# An antibody Fv against a bacterial DUF2203 family protein

Target, a bacterial DUF2203 family protein: MSDFQEKKYSIKEAEALIPGLKKDFEEIVELKKKLDDIGFDIVYGTFREGCSPNGTGSLPQDFLDFCGIIENNFHKVGILLRSLDEGIVDFPAKRGKDDVFITWIYPESKINYWYFPEEGYQEKKSIVDF

Starting Fv: VH: EVQLVQSGAEVKKPGSSVKVSCKASGYLFTVFSINWVRQAPGQGLEWMGEIDLYSDETFYAQKFQGRVTITADKSTSTAYMELSSLRSEDTAVYYCARAFIFVPELGALTYWGQGTTVTVSS VL: DIQMTQSPSSLSASVGDRVTITCRISENVDDFLAWYQQKPGKAPKLLIYAADKLADGVPSRFSGSGSGTDFTLTISSLQPEDFATYYCQHNSKFPYTFGQGTKLEIK

The site spanned a loop around Val43 and Tyr44, a helical face from Phe63 to His75, a strand from Leu80 to Ser83 followed by Leu84 and Asp85, and a patch near Tyr121. CDR-H3 reached the loop, helix and strand, while VL supplied salt bridges to Arg48, Arg82 and Asp85.

Antibody residues are marked VH or VL, and unmarked residues belong to the target. Numbering is sequential along each chain. All structures and binding effects described here were computed, not measured.

## The helical face

In trial 1, the predicted outcome of VH Tyr27Val/Tyr54Pro was an improvement over the starting Fv. VH Tyr27 had only grazed Leu59, and valine made no lasting contact. VH Tyr54 had rested against Glu71 and His75, whereas proline merely brushed Glu71. These diminished contacts did not explain the gain. The variant became the reference, the best design so far, on which trials were built until another surpassed it.

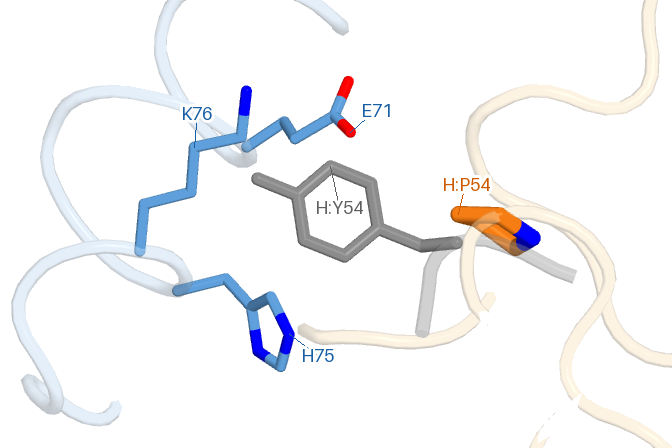
VH Tyr54Pro beside Glu71 and His75, with the old side chain gray, the new one orange and target residues blue. Throughout, dashed lines are the polar contacts of just the one model drawn; a bond that most other predictions lack is treated as absent in the text.

Trial 2, VH Leu28Ile/VL Lys53His, impaired predicted binding. VH Ile28 kept the contact with Leu59 and added Leu64, but VL His53 offered Asp85 a hydrogen bond in place of a salt bridge. Losing the charge pair may have outweighed the added packing. Neither mutation was kept.

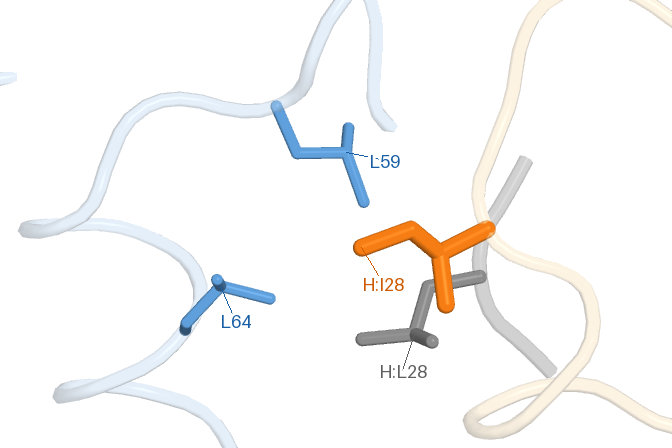
VH Leu28Ile beside Leu59 and Leu64.

## CDR-H3 between helix and strand

Trial 3 concerned VH Phe102Lys/Pro104Arg: modelled binding worsened, and the reference stood. VH Phe102 had covered Ile70, Glu71 and His75, but lysine reached only His75. VH Arg104 exchanged proline's contact with Leu80 for one with the similarly charged Arg82. Either lost hydrophobic packing or repulsion could have been responsible.

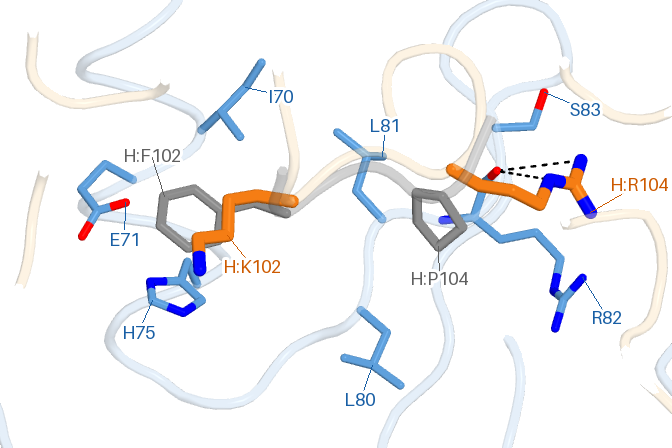
VH Phe102Lys/Pro104Arg with Ile70, Glu71, His75, Leu80 and Arg82.

Trial 4 tested VH Glu105Lys/VL Asp56Gly/VL Phe94Trp, and the computed verdict was a large loss. VH Glu105 had hydrogen-bonded to Ser83 and the backbone of Leu84 and Asp85, whereas lysine simply lay against Arg82 and Ser83. VL Gly56 gave up the salt bridge to Arg48, and VL Trp94 lost a faint contact with Met1. The missing polar bonds were the likely cost, and the variant was discarded.

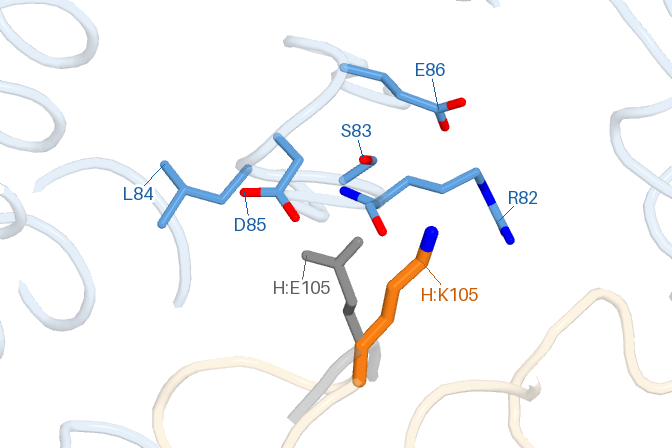
VH Glu105Lys beside Arg82, Ser83, Leu84 and Asp85.

For trial 5, VH Phe102Leu/VH Pro104Arg/VL Ala55Gly, the finding was that predicted binding improved. VH Leu102 settled on Cys67 and Ile70, leaving the more polar Glu71 and His75. VH Arg104 lay along Arg82 and formed a main-chain hydrogen bond with Leu81, while VH Glu105 formed another with Arg82. VL Gly55, like alanine, hardly met Tyr44.

Since the same arginine had appeared in trial 3, the contrast suggested that leucine suited this nonpolar patch better than lysine, although the VL mutation could also have contributed. All three mutations entered the reference.

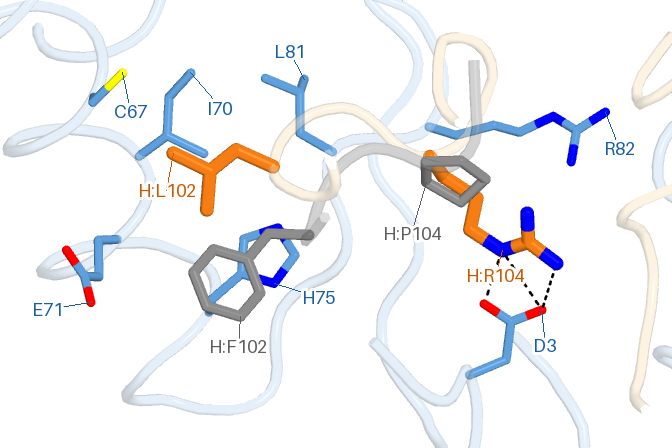
VH Phe102Leu/Pro104Arg with Cys67, Ile70, Leu81 and Arg82.

In trial 6, the predicted outcome of VH Glu105Phe/VL Gly55Pro was a large loss. VH Phe105 leaned on Leu81 but lacked glutamate's hydrogen bonds to Arg82 and Ser83, while VL Pro55 met Tyr44. The Fv shifted, and VH Arg104 lost its bond to Leu81. Disrupted pairing with the strand was a plausible cause. The reference was unchanged.

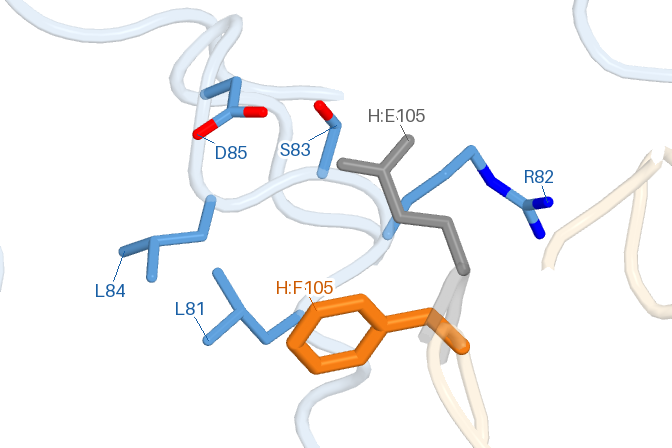
VH Glu105Phe beside Leu81, Arg82 and Ser83.

Trial 7, VH Val31Ala/Glu105Gly, scarcely moved predicted binding and was not adopted. VH Ala31 still touched Cys67, but VH Gly105 made no stable contact. New packing elsewhere, including VH Phe32 against Phe63, may have compensated. The glutamate thus appeared dispensable in this setting.

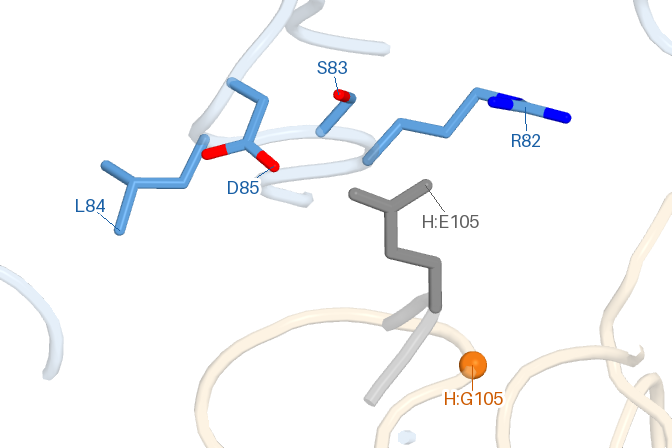
VH Glu105Gly beside Arg82 and Ser83.

## From Cys67 to the Tyr44 loop

Trial 8 concerned VH Phe100Pro/VL Lys53Asn/VL Gly55Ala: modelled binding worsened sharply. The ring of VH Phe100 had nestled among Phe63, Phe66 and Cys67, whereas proline only skimmed Ile42 and Val43. VL Asn53 lost the salt bridge to Asp85, and VL Ala55 remained marginal to Tyr44. The costs of losing the ring and the charge could not be separated. Nothing was carried forward.

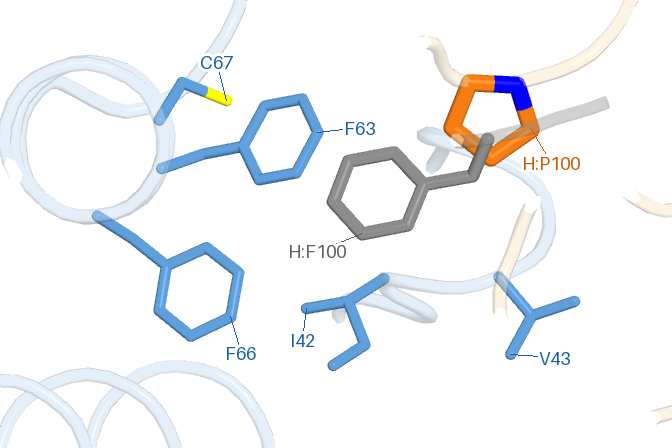
VH Phe100Pro with Ile42, Val43, Phe63, Phe66 and Cys67.

Trial 9 tested VH Leu102Ile/Tyr111Asn, and the computed verdict was a heavy loss. VH Ile102, branched nearer the backbone than leucine, held Ile70 but not Cys67. VH Asn111 barely reached Tyr44, against which tyrosine had packed. Poorer nonpolar fit at either position may have mattered, and both mutations were dropped.

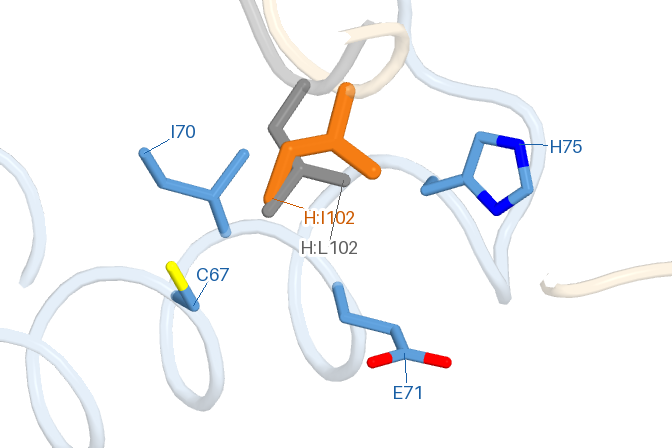
VH Leu102Ile beside Cys67 and Ile70.

For trial 10, VH Thr30Arg/Arg98Asp/Leu102His, the finding was that predicted binding deteriorated greatly. VH position 30 stayed peripheral, but VH Asp98 lost arginine's hydrogen bond to the Tyr44 backbone, and VH His102 left Cys67 and Ile70 for His75. The Fv shifted, perhaps because these anchors were gone. The reference stood.

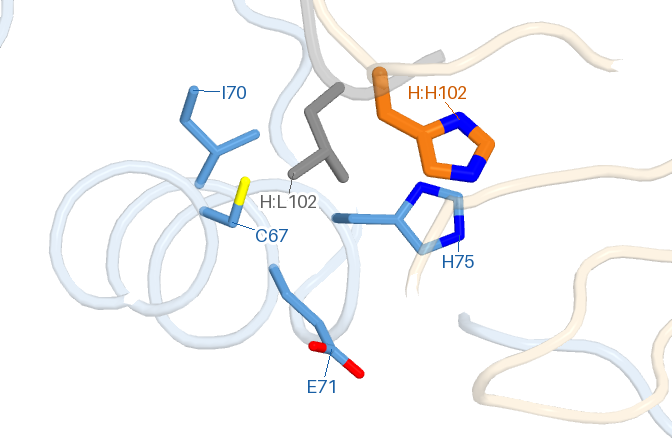
VH Leu102His with Cys67, Ile70 and His75.

In trial 11, the predicted outcome of VH Glu105Asp/Thr110Asn was a loss. VH Asp105 preserved the bonds to Arg82 and Ser83 but lay near Glu86, suggesting repulsion between the acids. VH Asn110 kept threonine's packing against Val43 and Tyr44 and added a hydrogen bond to the Val43 backbone. Neither was retained.

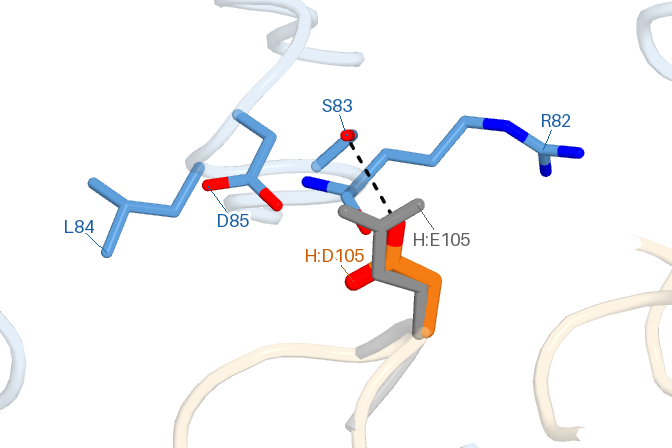
VH Glu105Asp beside Arg82, Ser83 and Asp85.

## CDR-H2 and the base of CDR-H3

Trial 12, VH Pro54Leu/VL Asp31Asn, improved predicted binding. VH Leu54 packed against Glu71 and His75, where proline had only brushed the former. VL Asn31 surrendered a salt bridge to Arg82. Elsewhere, VH Phe29 gained Phe63 and Leu64, so fuller coverage of the helix may have outweighed the lost charge pair. This variant became the reference.

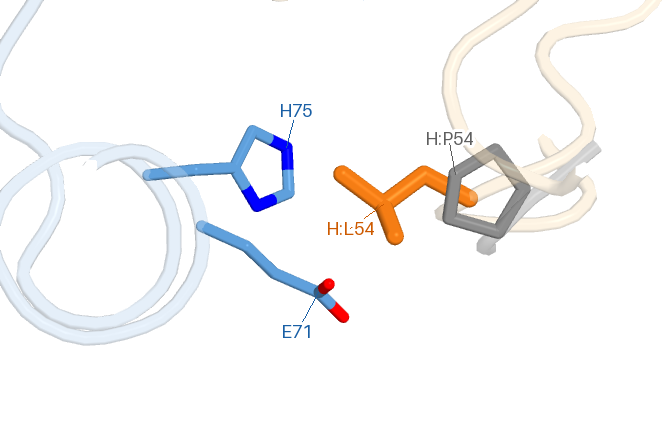
VH Pro54Leu beside Glu71 and His75.

Trial 13 concerned VH Leu54Thr/Phe100Trp/Thr110Val: modelled binding worsened. VH Thr54 added a hydrogen bond to His75, and VH Trp100 bonded to the backbone of Ile42 and Val43. However, VH Val110 lost Val43, VH Phe29 lost Phe63, and VH Leu106 lost Ile42. The new hydrogen bonds apparently did not repay the disturbed packing, and the variant was set aside.

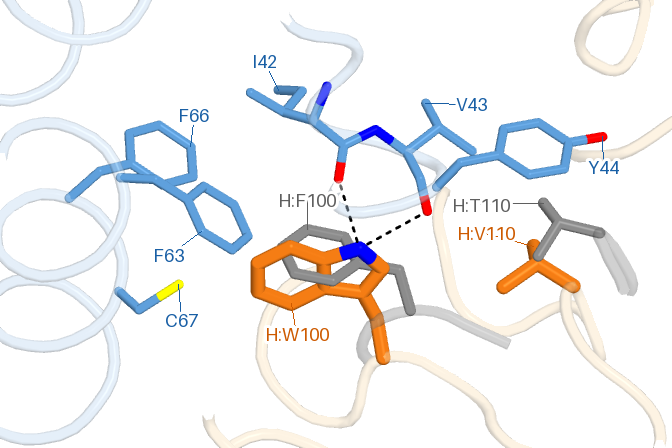
VH Phe100Trp/Thr110Val with Ile42, Val43, Tyr44 and Phe63.

Trial 14 tested VH Asp52Ile/Tyr111Leu, and the computed verdict was roughly neutral, leaving the reference in place. VH Ile52 lost contact with Met1. VH Leu111 only grazed Tyr44 and Thr46, where tyrosine had packed against both and hydrogen-bonded to Thr46. These contacts therefore seemed less than essential.

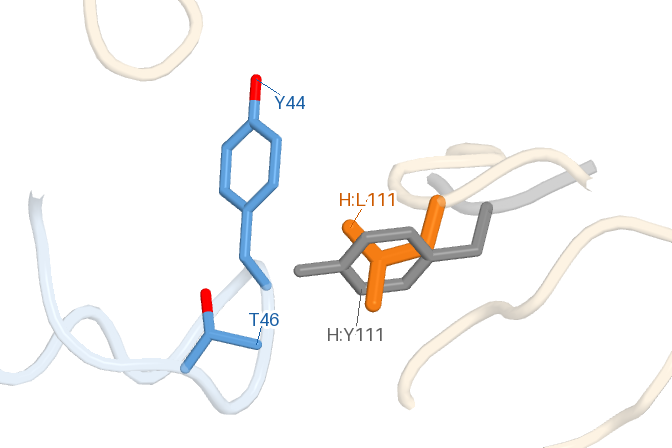
VH Tyr111Leu beside Tyr44 and Thr46.

For trial 15, VH Ser55Asp/Thr110Asn, the finding was that predicted binding held about steady, and the reference stayed. Neither residue at VH position 55 engaged the target, while VH Asn110 again added a bond to the Val43 backbone. Its tolerance here pointed to VH Asp105 as the likelier liability in trial 11, although the backgrounds differed.

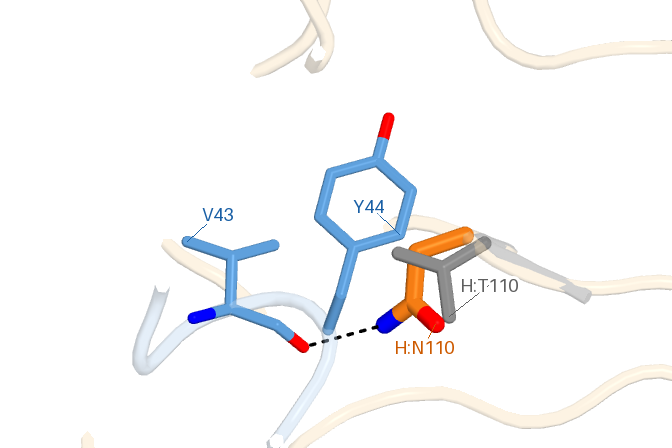
VH Thr110Asn beside Val43 and Tyr44.

## Around Leu81 and Arg82

In trial 16, the predicted outcome of VH Val103Thr/Arg104Pro/Tyr111Lys was a loss. VH Thr103 stayed against Leu81 and added a hydrogen bond to its backbone. VH Pro104, lacking both an amide hydrogen and a charge, lost the main-chain bond to Leu81 and a salt bridge to Asp3. That may have been the cost, although VH Lys111 also withdrew from Thr46 and largely from Tyr44. None was kept.

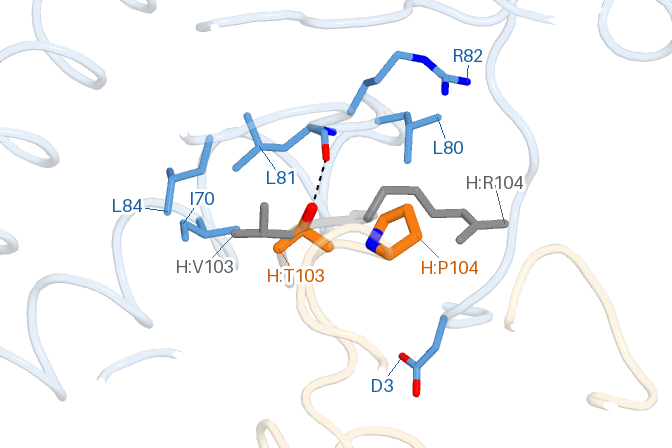
VH Val103Thr/Arg104Pro with Asp3, Leu80, Leu81 and Arg82.

Trial 17, VH Arg104Lys/VL Asn28His/VL Asp30Trp, severely impaired predicted binding. VH Lys104 kept the bond to Leu81 but lost Asp3 and sat near the positive Arg82. VL His28 touched Gln122 instead of Glu119. VL Trp30 lay against Ile88 and Tyr121, forfeiting aspartate's salt bridge to Arg82 and its bonds to the backbone of Tyr121 and Gln122. Poorer charge pairing probably contributed, and the reference stood.

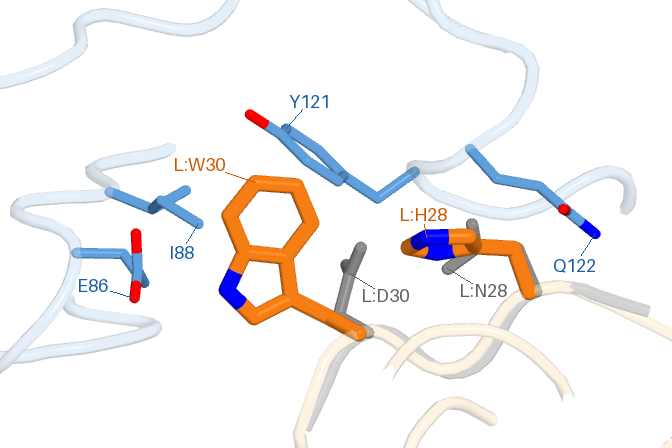
VL Asn28His/Asp30Trp with Ile88, Tyr121 and Gln122, the old Fv overlaid on the new pose.

## The whole interface

The best design was that of trial 12, predicted to bind far better than the start. It carried VH Tyr27Val/Tyr54Leu/Phe102Leu/Pro104Arg and VL Asp31Asn/Ala55Gly.

Final Fv: VH: EVQLVQSGAEVKKPGSSVKVSCKASGVLFTVFSINWVRQAPGQGLEWMGEIDLLSDETFYAQKFQGRVTITADKSTSTAYMELSSLRSEDTAVYYCARAFILVRELGALTYWGQGTTVTVSS VL: DIQMTQSPSSLSASVGDRVTITCRISENVDNFLAWYQQKPGKAPKLLIYAADKLGDGVPSRFSGSGSGTDFTLTISSLQPEDFATYYCQHNSKFPYTFGQGTKLEIK

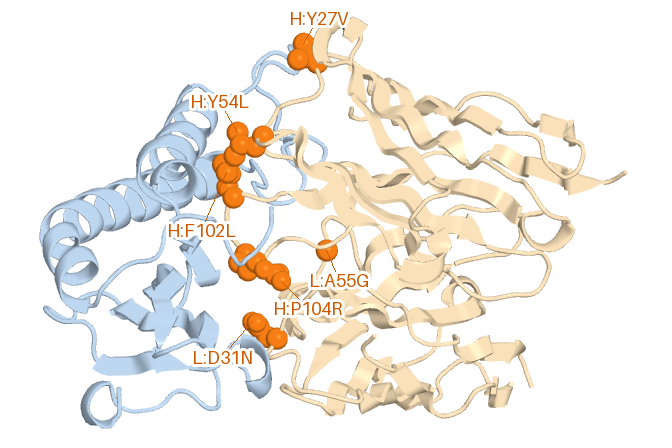
The final complex, with the target pale blue, the Fv pale orange and side chains differing from the start as orange spheres.

Because mutations came in groups, the preferences of single positions remained inferences. Along the helix, the predictions favored hydrophobic side chains of suitable shape: VH Leu54, VH Phe100 and VH Leu102. At the strand, they favored main-chain pairing through VH Arg104 and VH Glu105, with the arginine also reaching Asp3. Around this core, they favored keeping VH Arg98 at the Tyr44 backbone and complementary charges at VL Asp30, VL Lys53 and VL Asp56, opposite Arg82, Asp85 and Arg48 respectively.

Glycine at VH 105, asparagine at VH 110 and leucine at VH 111 appeared tolerable. The predictions disfavored designs with lysine, histidine or isoleucine at VH 102, proline or tryptophan at VH 100, lysine, phenylalanine or aspartate at VH 105, or asparagine or lysine at VH 111. They also disfavored designs that gained hydrogen bonds while giving up established packing or charge pairs.